User: An isoleucine on a strand, flanked by helices and a loop, marks this site on the large ribosomal subunit protein bL17 from Spirochaetota.

The target is: MNHKMGYNKLNRDAAHRKAMIRNQVSMLFRQEKIITTKAKALETRRQAERLITRAKVDSVHNRRIVSSRVCGEDVVAKLFTDIAPRFKERNGGYTRIIKLGNRANDAASLVVLELVGQKADEKKNERDKRKAQRKAKKQA

The starting minibinder is: SLEERLIALAVRLQDVPADEVEEQKRVADEMKAVFRQIKNPSPEFIEILRLFQKNGEFGPLIQKLFDSLMREVDAQ

Folding the sequences together gives this model.
Amino acid sequence: MNHKMGYNKLNRDAAHRKAMIRNQVSMLFRQEKIITTKAKALETRRQAERLITRAKVDSVHNRRIVSSRVCGEDVVAKLFTDIAPRFKERNGGYTRIIKLGNRANDAASLVVLELVGQKADEKKNERDKRKAQRKAKKQA
Amino acid sequence: SLEERLIALAVRLQDVPADEVEEQKRVADEMKAVFRQIKNPSPEFIEILRLFQKNGEFGPLIQKLFDSLMREVDAQ
């Protein structure tokens, strides 16, 4: 009996971690870019990529499964109607992890976890376009 | 660096359960203290703070913190 009472903290901590990963997967789909530790990014990536692969088939069954694993109907809708279609021709590798900071070694192991593809590339291209446009305007 | 320290605190805050109000306040107070020491925040740091601000996964206390930090950045 007492060892079961001692497991209450472990069960609560496991539940908090599961909820945190669920929230991070949801944030990844909403913002397509999150910042976290490397350990959390690896787990979040694993869960997110499995859901992206599942979401390639838009069915009641698959929507139900995804709904149980992310937070918010907006995330479910975005995954099936926007995110998954972007990766139709790709089998895995839907995310990338980028080390955050200038240092080669890292005690905190902070990383950016983001979706690969046109949307992230579009935001970067727009930033570069605006910078070039400002520079050209200044010189004109 | 101070910017890396602040980002690490923000990531740590992701691990604090919503019902751990004392720990949320403790981390938030440390973030404020670190932020006050940052002079001329880099554009990359500002973009990262904005990403946390737009996330919406924090409770009202922490959302208010990020809104305040971005207000300070915009005032500079």

How do they meet?

Reply: All structures and outcomes here come from computation, not measurement. The binder's first and third helices cover that isoleucine, target I35, with V11, I48 and F52. Binder D15, E47 and E57 form salt bridges with target K40, K33 and R30, respectively.

User: Binder D15, in helix 1, pairs with target K40. What does D15→W do?

Reply: It brings a predicted loss, and the binder cannot be placed reliably. Tryptophan removes the charge that complements the lysine, which probably matters.

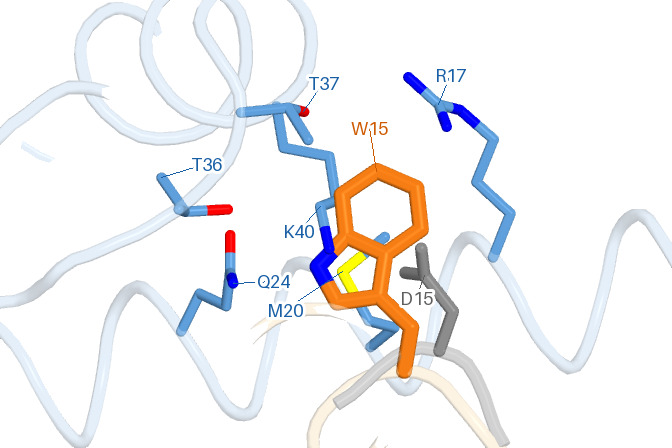
D15→W overlaid on the earlier pose near target K40, with the old side chain gray, the new one orange and target residues blue. Each close-up shows one of several predicted models, with close polar atoms joined by dashes; the text goes by what most predictions agree on, which may be fewer bonds.

User: Next door, binder Q14 hydrogen-bonds to target Q24. What about Q14→G?

Reply: A loss is predicted, with no dependable binding pose. Glycine lacks the amide side chain and may also loosen the helix.

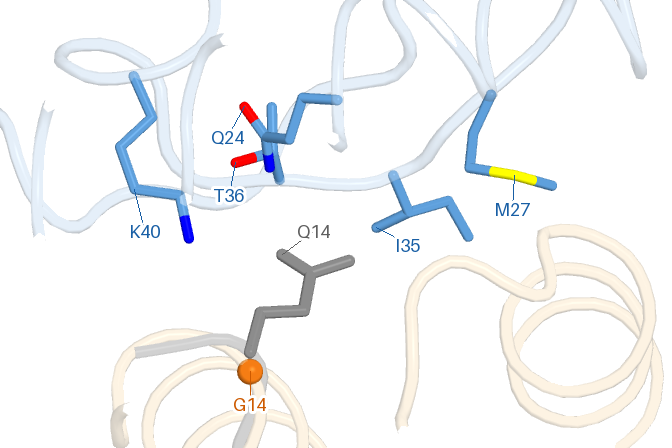
Q14→G beside target Q24, I35 and K40.

User: In helix 3, binder N55 rests against target M27. How does N55→Y fare?

Reply: The predicted gain is large, making this the incumbent, the design that further substitutions build on. The binder shifts: Y55 lies against target Q31, K33 and I34, and its backbone hydrogen-bonds to that of target I35. Binder V11 loses its contacts, while L51 and F52 reach target L100 and L110, respectively. The broad ring probably helps seat the backbone against the strand.

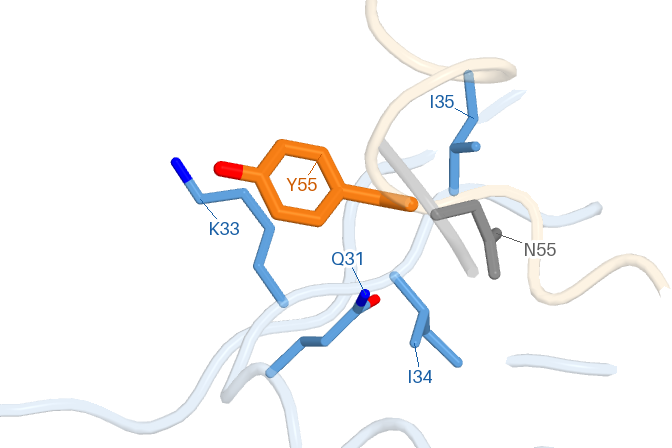
N55→Y near target Q31, K33, I34 and I35, with the old binder overlaid on the new pose.

User: Binder F52, in helix 3, now covers target I35 and L110. And F52→M?

Reply: That gives a predicted loss. Methionine keeps I35 but misses L110, suggesting that the ring spans this hydrophobic patch better.

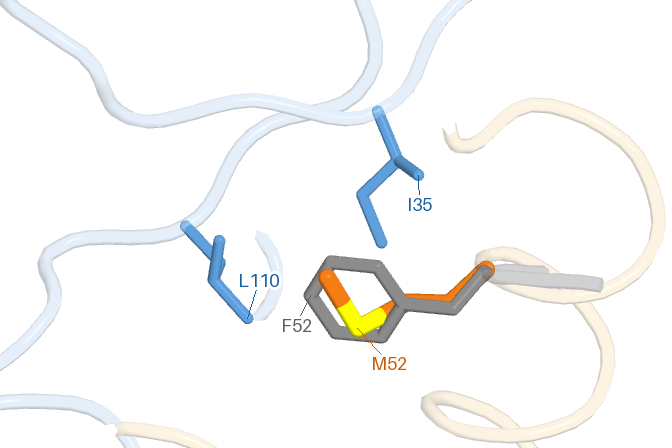
F52→M beside target I35 and L110.

User: Nearby, binder L51 touches target I35 and L100, and binder K54 has a backbone hydrogen bond to target Q31. What of L51→F with K54→E?

Reply: Together they produce a large predicted loss. In a shifted pose, F51 meets target K33, I34 and I35, E54 has no stable partner, and binder Y55 loses K33 and I34. The new ring may displace the tyrosine, but neither substitution is tested alone.

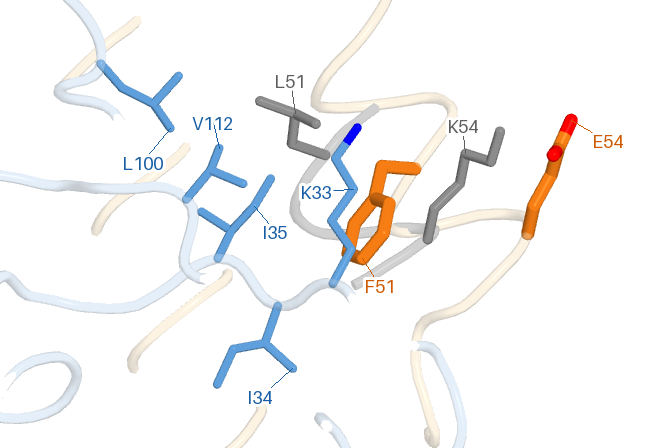
L51→F and K54→E near target K33, I34, I35 and L100.

User: Binder E44, in helix 3, grazes the target loop at G101, N102 and R103. Does E44→A matter?

Reply: The prediction is essentially unchanged, so the incumbent stays. Alanine makes no lasting contact, and the glutamate apparently contributes little.

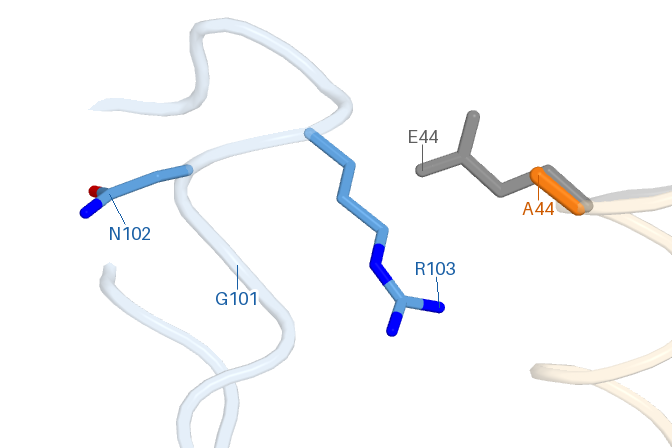
E44→A beside target G101, N102 and R103.

User: Suppose that same glutamate changes by E44→K, alongside V16→L at a binder loop position with no regular contact?

Reply: This step yields a predicted gain, and both substitutions join the incumbent. K44 hydrogen-bonds to the backbone of target L100, while L16 brushes target H16. Binder E4, I7 and V11 pick up target R103, L110 and T37, respectively. Lysine's reach toward a backbone carbonyl plausibly helps, though the credit cannot be divided.

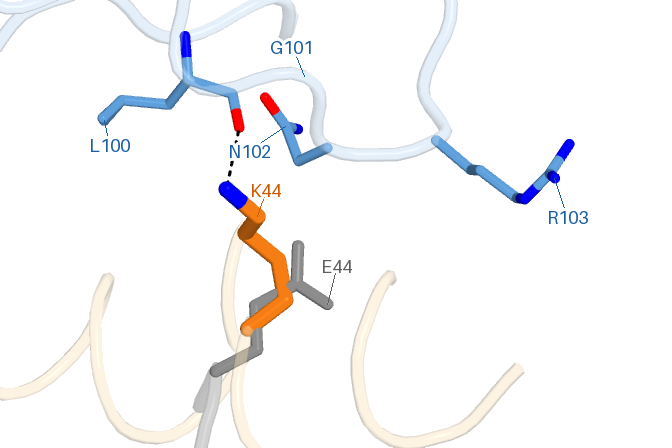
E44→K beside target L100, G101, N102 and R103.

User: Binder E4, in helix 1, now leans on target R103. What follows from E4→Y?

Reply: A large predicted loss. Tyrosine touches target L100, G101, R103 and L110 and hydrogen-bonds to the L110 backbone. However, the binder moves, and its Q14 and D15 lose hydrogen bonds to target K40 and H16. The added packing seems to come at the expense of the helix's other end.

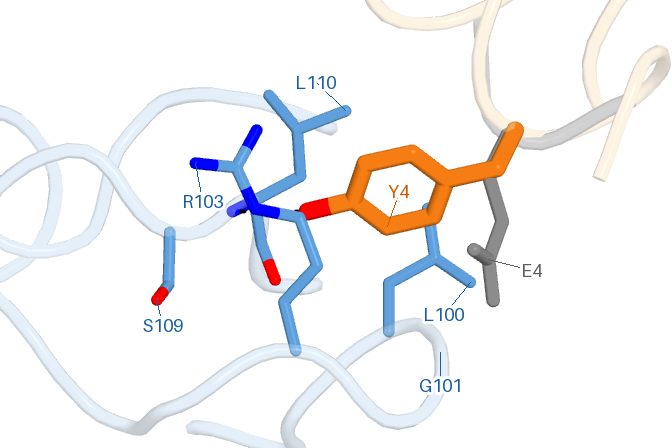
E4→Y near target L100, R103 and L110, with the old binder overlaid on the new pose.

User: Binder K54 lightly touches target Q31, and E57, in a binder loop, lies against target M27. How about K54→Q with E57→W?

Reply: The pair shows a large predicted loss and leaves the pose uncertain. Tryptophan may be too bulky here, although its effect is not isolated.

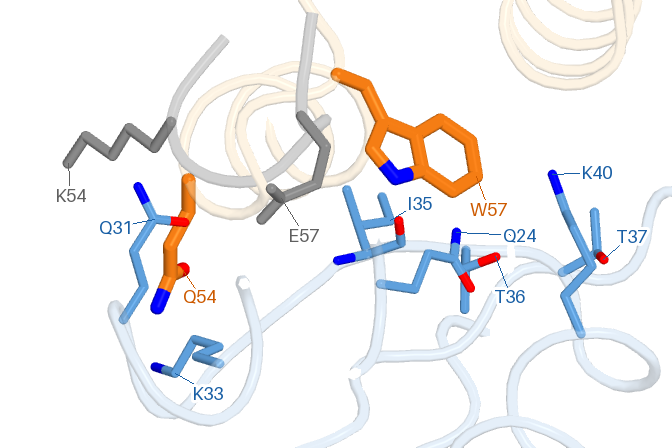
K54→Q and E57→W overlaid on the earlier pose near target Q24, Q31 and I35.

User: Binder E47, in helix 3, just reaches target L100. What happens with E47→F?

Reply: It comes out as a predicted loss. Phenylalanine still only skims L100, while binder E4, I48 and L51 lose target R103, N102 and V112, respectively. The ring appears to disturb existing packing without adding its own.

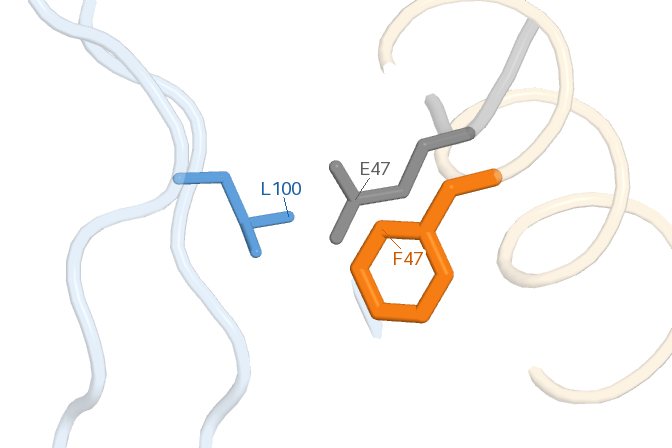
E47→F beside target L100.

User: Binder K44 hydrogen-bonds to the backbone of target L100. And K44→Y?

Reply: The predicted loss is large. Tyrosine keeps that bond and settles against target L100 and G101, but binder I48 trades target N102 for L100, and binder D15 loses its backbone bond to target H16. These contacts do not readily explain so large a drop.

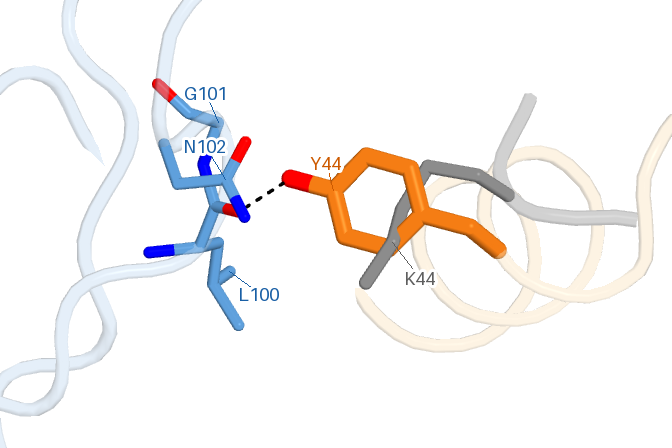
K44→Y beside target L100, G101 and N102.

User: Binder D15 has that bond to target H16 plus its salt bridge to target K40. What does D15→I give?

Reply: A large predicted loss, with no trustworthy placement. Since tryptophan also loses here, the likely requirement is a small acidic side chain facing the lysine.

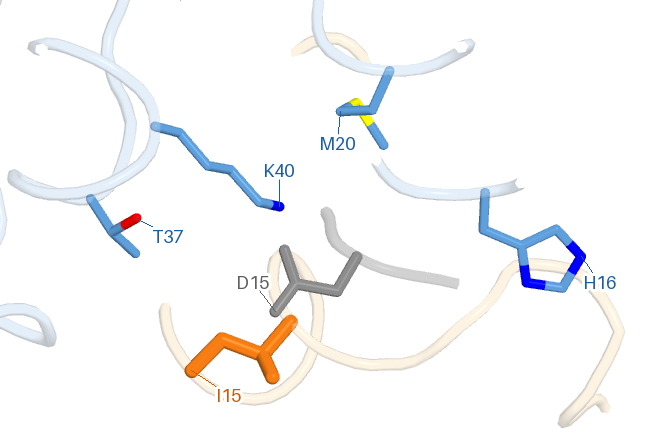
D15→I near target H16, M20, T37 and K40.

User: Binder E57 still rests on target M27. How does E57→L do?

Reply: It incurs a large predicted loss, and no clear pose emerges. A neighboring methionine is apparently not enough to make a hydrophobic side chain welcome.

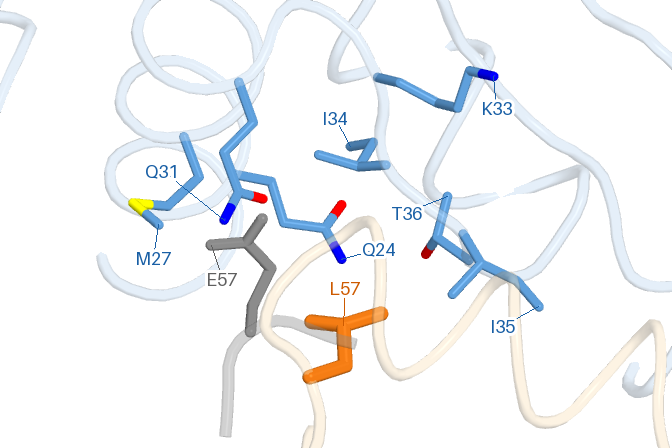
E57→L overlaid on the earlier pose near target Q24, M27 and Q31.

User: And E57→G, at the same contact with target M27?

Reply: Here a gain is predicted, and G57 enters the incumbent. It hardly touches M27, and binder D15 loses its backbone bond to target H16, so added contacts are not the explanation. Given the losses with leucine and the tryptophan-containing pair, this loop may benefit from less bulk or more backbone freedom.

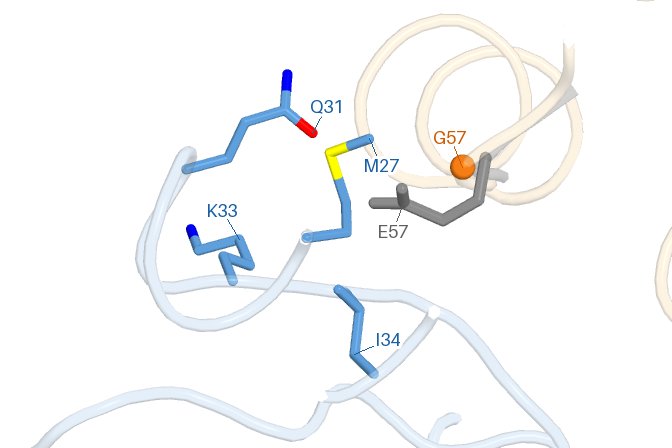
E57→G near target M27 and Q31.

User: Binder Y55 lies against target Q31, K33 and I34, with a backbone bond to target I35. What about Y55→G?

Reply: This substitution causes a large predicted loss. Glycine only brushes target M27 and Q31, the backbone bond disappears, and binder Q14 loses its bond to target K40. The ring therefore seems to support contacts beyond its own.

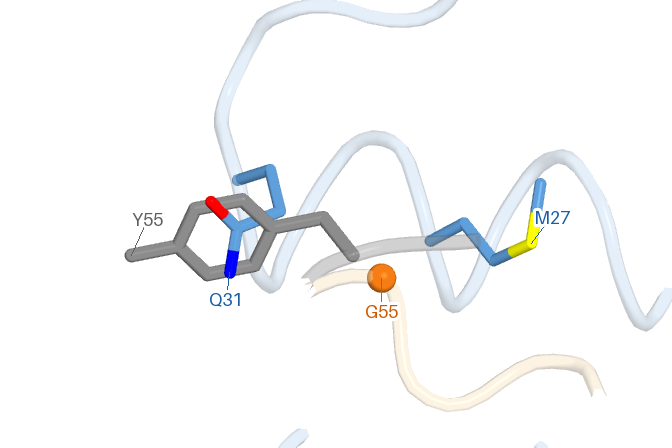
Y55→G near target M27 and Q31, with the old binder overlaid on the new pose.

User: In the binder loop, G56 grazes target I35. What comes of G56→F?

Reply: A large loss is predicted. Phenylalanine makes only glancing contact with target M27, Q31 and I35. It probably finds no pocket, and the turn may need glycine's flexibility.

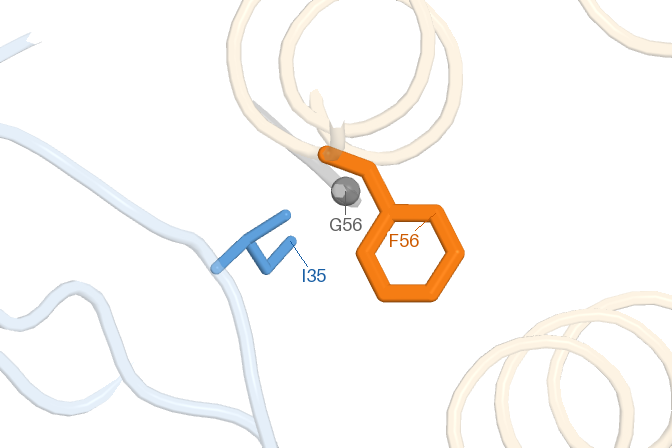
G56→F beside target I35.

User: Binder K54 has a backbone bond to target Q31, and binder Y55 sits along the target strand. How do K54→A and Y55→A fare together?

Reply: The step ends in a large predicted loss, with the pose unresolved. Removing the ring could suffice, judging from Y55→G, but the share due to K54→A is unknown.

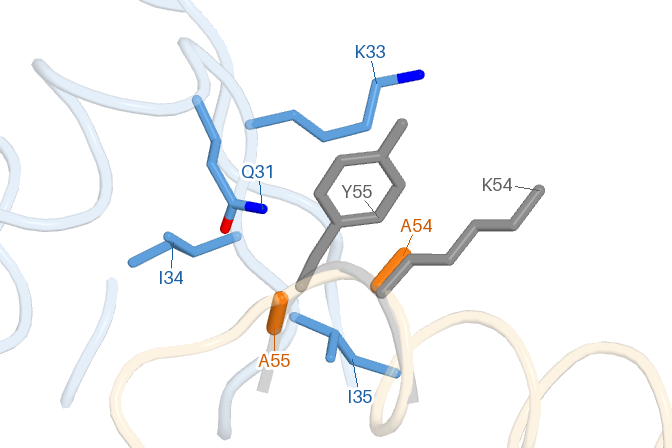
K54→A and Y55→A overlaid on the earlier pose near target Q31, K33, I34 and I35.

User: Which design ranks highest overall?

Reply: The incumbent carrying V16→L, E44→K, N55→Y and E57→G, with a large predicted gain over the start and a confidently modelled interface.

Its sequence is: SLEERLIALAVRLQDLPADEVEEQKRVADEMKAVFRQIKNPSPKFIEILRLFQKYGGFGPLIQKLFDSLMREVDAQ

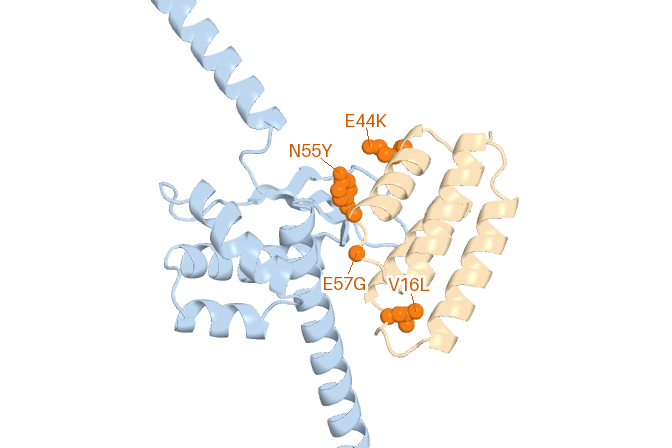
The final complex, with the target pale blue, the binder pale orange and side chains that differ from the start as orange spheres.

User: What does this target want from a binder?

Reply: The predictions favor tyrosine at binder position 55, lying against target Q31, K33 and I34 with its backbone bonded to I35. Beside it, hydrophobic binder residues I7, I48, L51 and F52 cover the patch formed by target I35, L100, L110 and V112, with a ring preferred at 52.

Polar contacts border that patch. Acidic D15 and the amide-bearing Q14 on the binder engage target K40, while binder K44, favored together with L16, reaches the backbone of target L100.

The predictions also favor glycine at binder positions 56 and 57. They disfavor stripping the polar groups from 14 and 15, or adding aromatic bulk at 4, 44, 47 or 56, even where it creates new contacts.